Q: The target is the transglycosylase-like protein with SLT domain from Thermosporothrix, possibly just one domain of it: MPETATRLHVDPWDPEEALSGAARLMKKYVDTYHGDFAKALAAYNAGPGATEHAIATFGADWLAHLPTETQHYLQRILRNEYEA

The starting antibody Fv, with its heavy chain (HC) and light chain (LC) each numbered sequentially, is: VH: QVQLQESGGGLVQPRGSLKLSCAASGFEFSEISMNWVRQAPGKGLEWVARIRSSRNNYATYYADSVRDRFTISRDDSQSMLYLQMNNLKTEDTGIYYCVRFTTTGINYYWGQGTTLTVSS VL: DIQLTQSPSSLAVSAGEKVTMNCKSSQNLRINNGFLSRLAWYRQKPGQSPKLLIYWNIILQSGVPDRFTGSGSGTDFTLTISSVQAEDLAVYYCKQFEKPYTFGGGTKLEIK

The two are predicted to dock like this:
Amino acid sequence: MPETATRLHVDPWDPEEALSGAARLMKKYVDTYHGDFAKALAAYNAGPGATEHAIATFGADWLAHLPTETQHYLQRILRNEYEA
Amino acid sequence: QVQLQESGGGLVQPRGSLKLSCAASGFEFSEISMNWVRQAPGKGLEWVARIRSSRNNYATYYADSVRDRFTISRDDSQSMLYLQMNNLKTEDTGIYYCVRFTTTGINYYWGQGTTLTVSS
Amino acid sequence: DIQLTQSPSSLAVSAGEKVTMNCKSSQNLRINNGFLSRLAWYRQKPGQSPKLLIYWNIILQSGVPDRFTGSGSGTDFTLTISSVQAEDLAVYYCKQFEKPYTFGGGTKLEIK
């Protein structure tokens, strides 16, 4: 899953079609998690099932209980320094 | 209800000084990075300065155009953001906004702005 | 500093037309080889403070109509309005958040 997900993000850099689909999926997850972009990213990378399970089971510690690949994915995107 | 209210703008001569204030309410101010953004008359937006929260050691960042002349600071006990501006130039003229940016697309806010005019 | 160049500087269209405007970054804003970039779009209506439209180049801010679309990646970004409305009269700014912040010079959209 980790390397496949990474390859899927770069494989067809047909920007408008790939980005439109990714935008719609991420918007769906952002809505699902009430604007929580970290949980939306986790659902995108690890799947909504694994994300829901981690949230329900571990509460605030949810991210630490997802795959290491998903934790690294969020770290690369959210880096904690700068904001939109 | 989140509010950001700037004050302290006015007319200042070149090489003068002025301190802007921003009163924040409706959120945990002490946990949030804060910014100043300015807009010259009829021109675009320019980010000016950022100050991080206490848990990030109040780290500060400045645009090159204002480095060494402006100082961003905060008082978390009063939920106040400040911008001390020294050695003012005519190109510093504009509207100054107190801004909370967002990581998640939620809880971002812009104040209404306060106007600084630097003129002889 | 990362420079952002917006084009065109202004344009005028009729209501209902499709509009595109561009933002070019002097540095790559893409997250590794993924689909997200550290770019946002803001709209500033006359006399108002700016409002966030799109963040991470593709995510529509809550409450923003879906006629707004962000696209592009890396260094070349496009904001598209599929059917312009009268209330879209504004200046549109791109902003990078890779290194504190830089705004583009803006694109002024007028409605004929």

A: All structures and binding effects here are inferred by computation, not observed.

Q: Assume LC I31V + LC F35S are introduced. Is binding predicted to drop?

A: Yes, sharply. LC Ile31 rests on target Ile77, and LC Phe35 on target Ala22, Met26 and Tyr44. With the smaller residues, no reliable binding arrangement emerges. Lost hydrophobic contact is a plausible cause, though the two mutations' effects can't be separated.

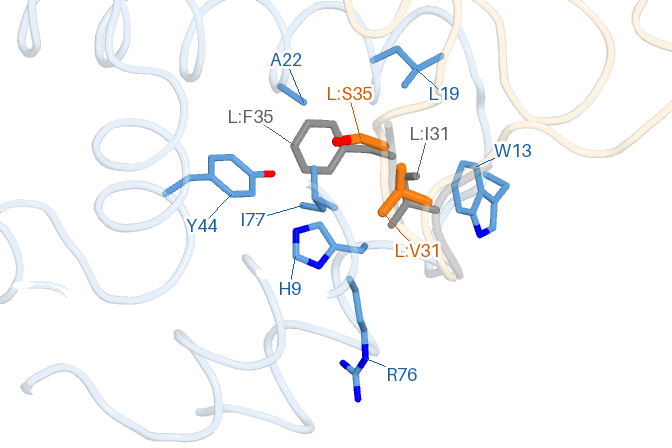
LC I31V + LC F35S overlaid on the earlier pose near target Ala22, Tyr44 and Ile77, with old side chains gray, new ones orange and target residues blue. Only one of the repeated predictions is pictured each time, with dashes for its possible hydrogen bonds; some don't hold up in repeat predictions, and the text doesn't count them.

Q: Is LC I31F expected to bind worse than the running best?

A: Yes, far worse, and its placement becomes uncertain. Phenylalanine is still hydrophobic, but its ring may not fit where LC Ile31 meets target Ile77.

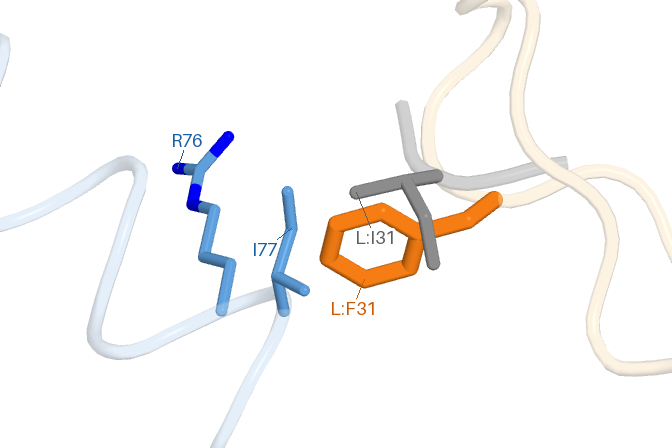
LC I31F beside target Arg76 and Ile77.

Q: How would you characterise the predicted impact of LC E98V on the bound state?

A: It is strongly destabilised, leaving no trustworthy pose. LC Glu98 forms a salt bridge with target Arg79, which valine cannot do. The acid may also offset the repulsion between that arginine and nearby LC Arg38.

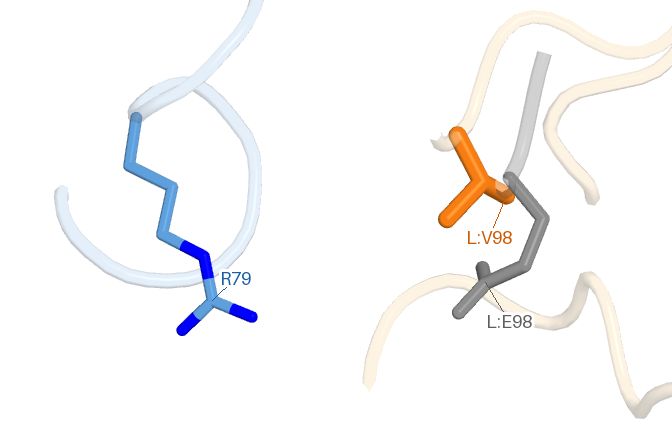
LC E98V beside target Arg79.

Q: Suppose LC L36W goes in. Does predicted binding fall?

A: Yes. LC Leu36 only grazes target Phe37, Leu41 and Ile77. Tryptophan nestles against target Met26, Leu41, Tyr44 and Ile77 and hydrogen-bonds to target Tyr73, but LC Phe35 loses its contact with that methionine. The bulky ring may gain its contacts at its neighbour's expense.

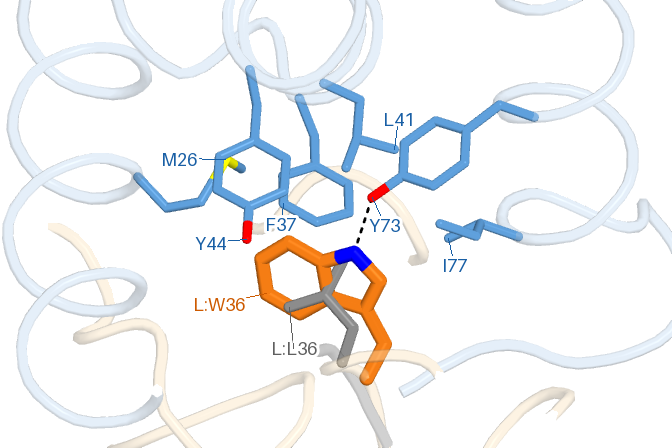
LC L36W among target Met26, Leu41, Tyr44, Tyr73 and Ile77.

Q: Is LC E98L modelled as a weaker binder than the running best?

A: Yes, much weaker, with no dependable placement. Leucine reaches further than valine but likewise cannot pair with target Arg79, which suggests that this position needs the charge.

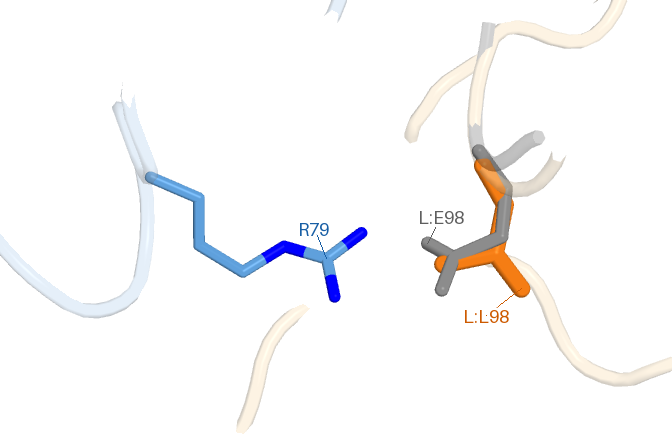
LC E98L overlaid on the earlier pose beside target Arg79.

Q: What is HC T104A + LC N32Q predicted to do to the bound state?

A: It is essentially unaltered. HC Thr104 skims target Gly35 and Phe37, while the alanine variant makes a backbone-to-backbone hydrogen bond with the latter. LC Asn32 brushes target Arg76, and glutamine finds no lasting partner. Neither original contact is substantial, and the starting design remains the running best.

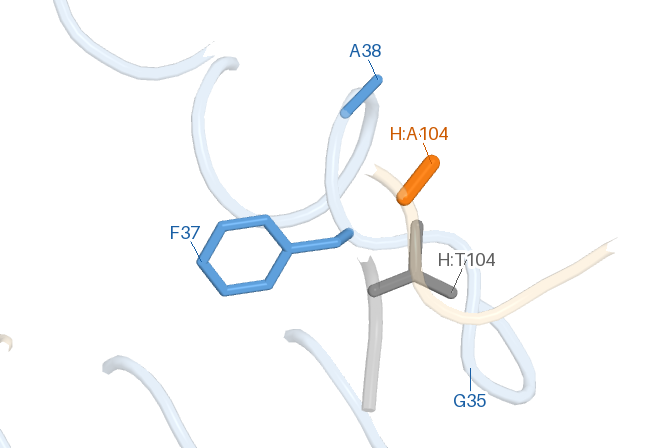
HC T104A near target Gly35, Phe37 and Ala38.

Q: With LC F35D + LC Y101G, is binding expected to decline?

A: Yes, steeply, and no clear pose remains. Aspartate puts a charge where LC Phe35 covers a largely nonpolar patch. Glycine removes the LC Tyr101 side chain, which lies against target Tyr82 and Glu83 and hydrogen-bonds to the latter's backbone. Either change could be responsible.

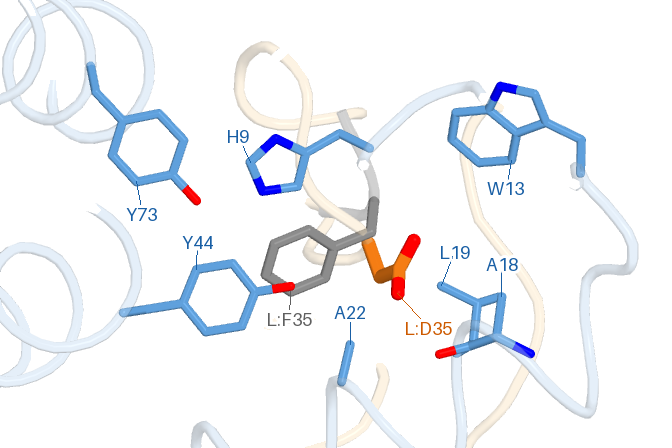
LC F35D overlaid on the earlier pose near target Leu19, Ala22 and Tyr44.

Q: Is LC F35Y predicted to bind less well than the running best?

A: Yes, by a wide margin, and it can't be placed with confidence. Tyrosine adds only a hydroxyl, so the site formed by target Ala22, Met26 and Tyr44 may lack room or a partner for a polar tip.

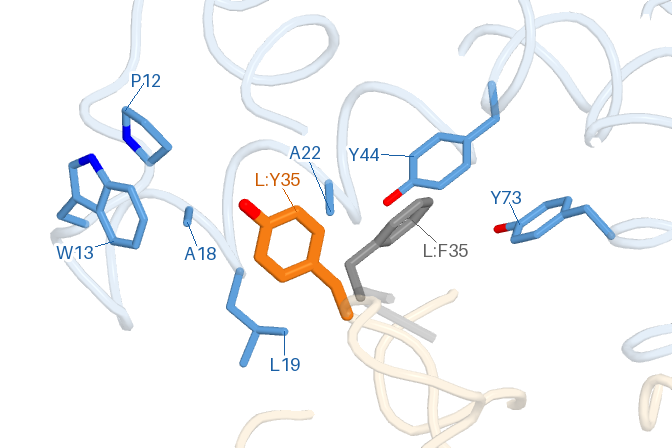
LC F35Y near target Leu19, Ala22, Tyr44 and Tyr73.

Q: How does LC I59G affect the modelled bound state?

A: It is severely destabilised, and its geometry is left unresolved. LC Ile59 sits against target Val30 and Phe37. Glycine removes that hydrophobic cover and may also loosen the light chain's second binding loop.

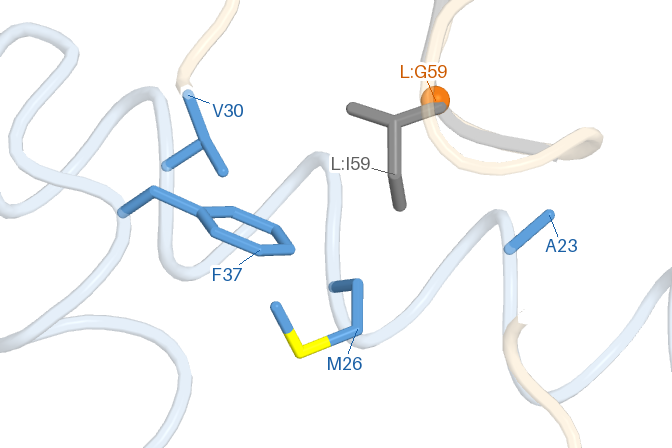
LC I59G overlaid on the earlier pose near target Val30 and Phe37.

Q: Assume LC I58F is introduced. Is binding predicted to drop?

A: No, it's predicted to rise, and this becomes the running best. LC Ile58 touches target Ala23; phenylalanine keeps that contact and extends to target Lys27, presumably covering more of the helix. Elsewhere, HC Ser33 and HC Asn56 gain hydrogen bonds to target Glu81, and LC Lys95 to the backbone of target Ala84.

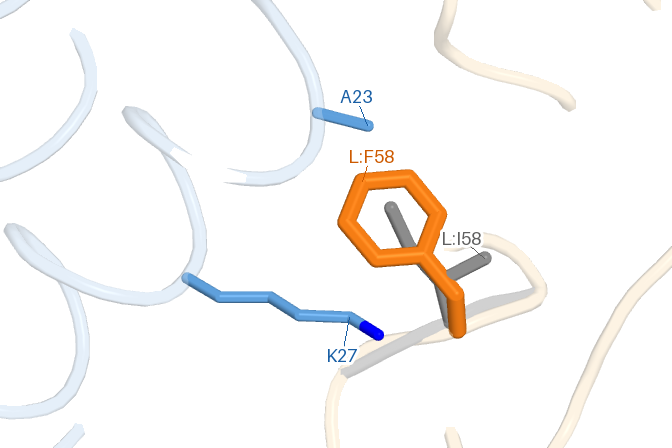
LC I58F beside target Ala23 and Lys27, with the old binder overlaid on the new pose.

Q: Is LC N32D + LC W56I expected to bind worse than the running best?

A: No, better, so both mutations are carried forward with LC I58F. LC Asp32 turns a glancing contact with target Arg76 into a salt bridge. LC Ile56 keeps the tryptophan's contact with target Phe37 but gives up target Ile77.

The pose also shifts. HC Ile32 meets target Glu83, while HC Arg52 and HC Asn56 hydrogen-bond to the backbone of target Arg79 and Asn80, respectively. Some contacts go, including HC Asn56's bond to target Glu81. The charge pairing could help, but neither mutation can be credited alone.

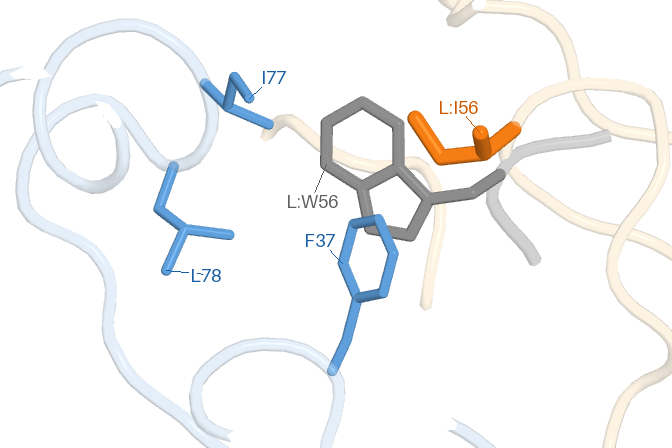
LC W56I near target Phe37, Ile77 and Leu78.

Q: What is the predicted impact of LC R38W on the bound state?

A: It is greatly destabilised, with no credible pose. Despite lying against the like-charged target Arg79, LC Arg38 hydrogen-bonds to the backbone of target Arg76 and Ile77. A rigid tryptophan probably cannot reproduce those bonds, which may outweigh any relief from repulsion.

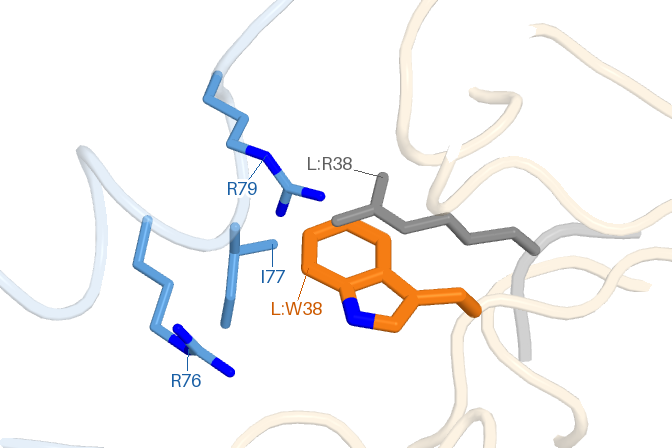
LC R38W near target Arg76, Ile77 and Arg79.

Q: Suppose HC R55L + HC R100Y are added. Does computed binding weaken?

A: Yes, greatly. HC Arg55 only skirts target Asn80 and Tyr82, but HC Arg100 forms a salt bridge with target Glu83. Neither replacement holds a steady contact. LC Phe35 picks up target Leu19, while HC Ile32 loses target Glu83 and HC Asn56 loses target Asn80. The broken salt bridge is a likely contributor, though it isn't tested alone.

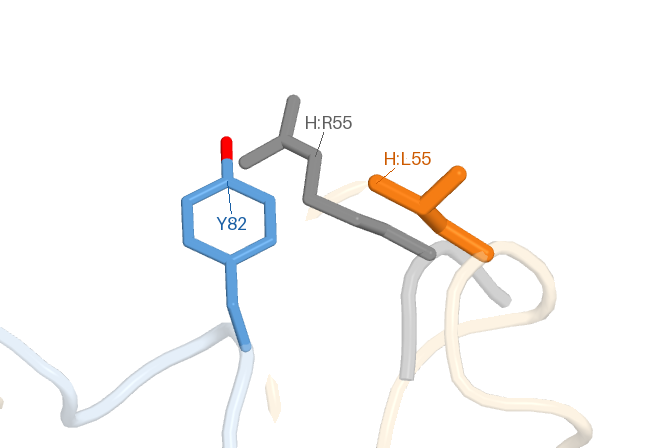
HC R55L near target Tyr82, with the old binder overlaid on the new pose.

Q: Is LC G34N + LC Y55V predicted to bind more weakly than the running best?

A: Yes, far more weakly, and no convincing complex emerges. LC Gly34 has no stable target contact, but may allow a loop shape that asparagine disfavours. LC Tyr55, a framework residue, leans on target Phe37, which valine may be too short to reach. Either could matter.

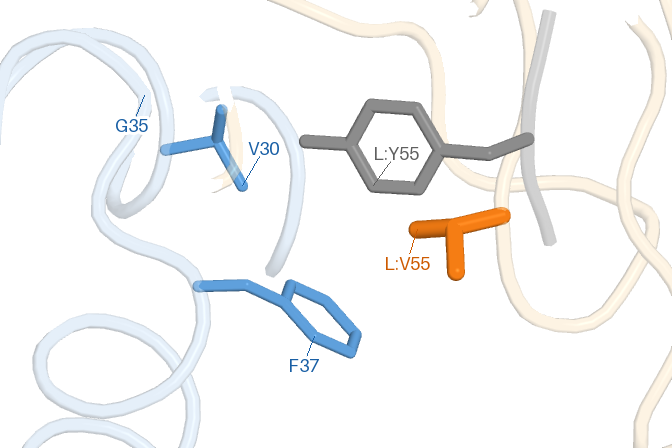
LC Y55V near target Val30, Gly35 and Phe37.

Q: How would you describe the computed effect of LC F35I on the bound state?

A: It is destabilised. Isoleucine keeps target Ala22, Met26 and Tyr44 and trades target Ala23 for Leu19, while HC Arg52 gains packing against target Glu81. These contacts don't readily explain the decline; a flat, nonpolar ring may simply fit best.

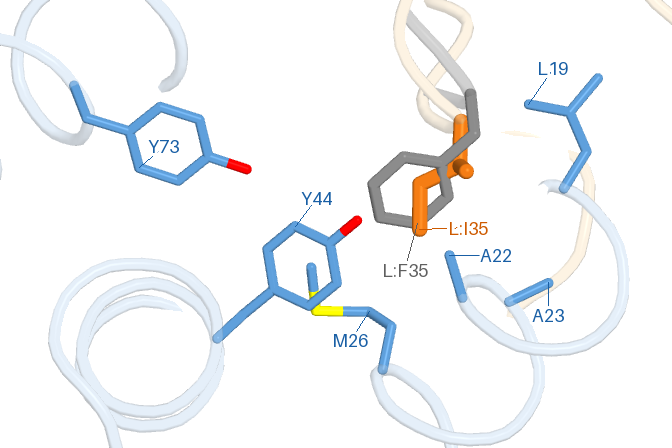
LC F35I among target Leu19, Ala22, Ala23, Met26 and Tyr44.

Q: Assume HC I106K + LC I31V are introduced. Is binding expected to drop?

A: Yes, heavily. HC Ile106 presses on target Phe37, whereas lysine merely grazes target Gly35 and Asp36. LC Val31 still reaches target Ile77. The pose shifts: HC Thr104 leaves that isoleucine, and HC Thr103 loses target Arg79 and swaps its backbone hydrogen bond with target Glu81 for packing. Replacing a hydrophobic contact with a charge looks costly, but the valine may contribute too.

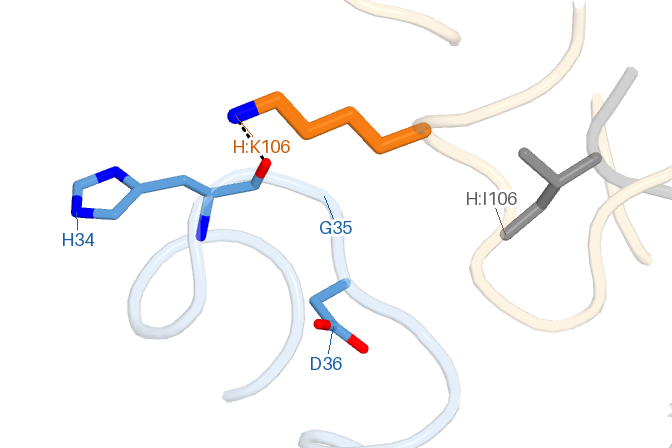
HC I106K near target His34, Gly35 and Asp36, with the old binder overlaid on the new pose.

Q: Is HC R100W + LC G34Y modelled as worse at binding than the running best?

A: Yes, much worse. The salt bridge from HC Arg100 to target Glu83 disappears, and neither new ring settles on the target. Hydrogen bonds from HC Asn56 to target Asn80 and from HC Thr103 to target Glu81 also go. This again points to the arginine, though replacing the glycine could also hurt.

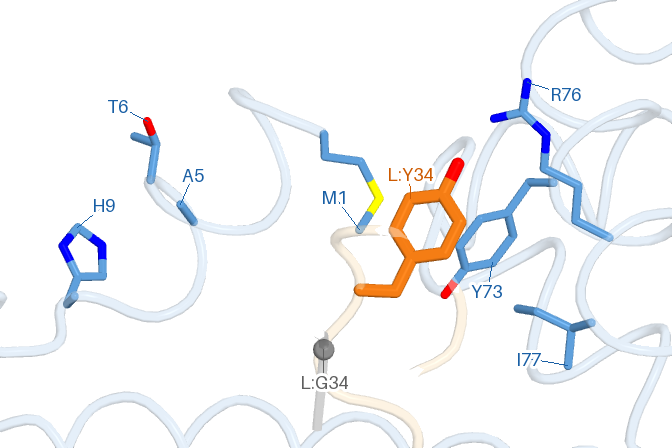
LC G34Y with target Tyr73, Arg76 and Ile77.

Q: What does HC S33I + LC L36I do to the predicted bound state?

A: It is strongly destabilised. HC Ser33 hydrogen-bonds to target Glu81, while isoleucine can only rest against target Glu81 and Glu83. LC Ile36 touches target Ile77, as leucine does. In the shifted pose, HC Arg52 abandons target Arg79 and Glu81 for Glu83, which HC Ser53 also engages. A disturbed polar network may be the cause, but neither mutation is isolated.

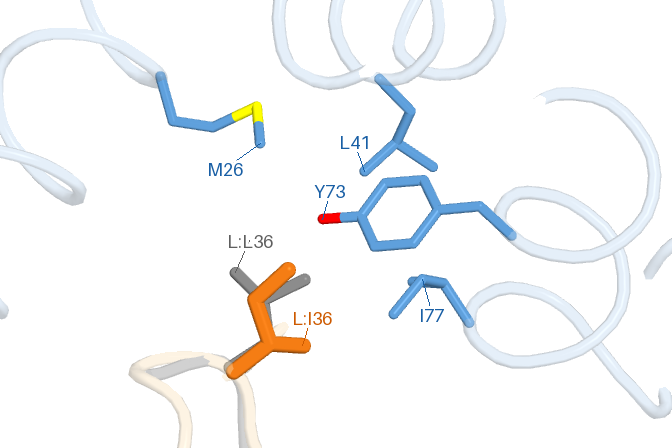
LC L36I near target Met26, Leu41, Tyr73 and Ile77.

Q: Which design comes out best overall?

A: The one carrying LC N32D + LC W56I + LC I58F. It is predicted to bind far better than the start, with moderate confidence in its interface: VH: QVQLQESGGGLVQPRGSLKLSCAASGFEFSEISMNWVRQAPGKGLEWVARIRSSRNNYATYYADSVRDRFTISRDDSQSMLYLQMNNLKTEDTGIYYCVRFTTTGINYYWGQGTTLTVSS VL: DIQLTQSPSSLAVSAGEKVTMNCKSSQNLRIDNGFLSRLAWYRQKPGQSPKLLIYINFILQSGVPDRFTGSGSGTDFTLTISSVQAEDLAVYYCKQFEKPYTFGGGTKLEIK

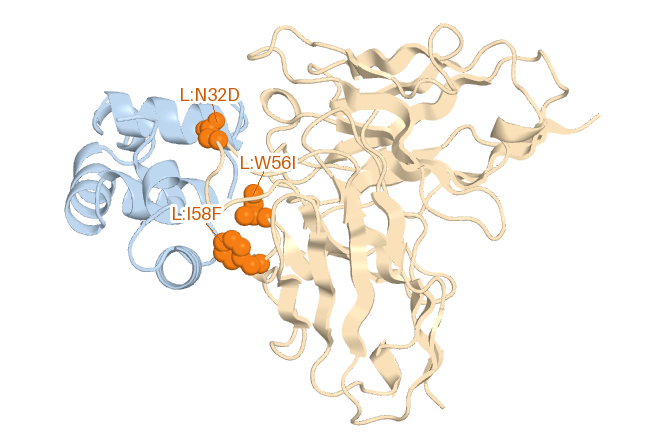
The final complex, with the target pale blue, the binder pale orange and the side chains that differ from the start as orange spheres.

Q: What does this target want from a binder?

A: On its helices, the predictions favour well-fitted hydrophobic side chains: LC Phe35 against target Ala22, Met26 and Tyr44; LC Phe58 against target Ala23 and Met26; LC Ile59 against target Val30 and Phe37; and LC Ile31 and LC Leu36 against target Ile77. LC Tyr55, LC Ile56 and HC Ile106 also gather around target Phe37.

From the last helix into the tail, they favour complementary charges and hydrogen bonds. LC Glu98 pairs with target Arg79, LC Asp32 with target Arg76, and HC Arg100 with target Glu83. HC Ser33, HC Arg50 and HC Arg52 hold target Glu81, while LC Arg38 grips the backbone. The evidence is firmest for LC positions 31, 35, 36, 38, 58, 59 and 98, each of which is changed on its own.

The predictions disfavour replacing salt-bridge partners with hydrophobic residues, stripping away nonpolar contacts, and putting polar groups at LC position 35. Added bulk helps at LC position 58, but is best avoided at LC positions 31, 36 and 38.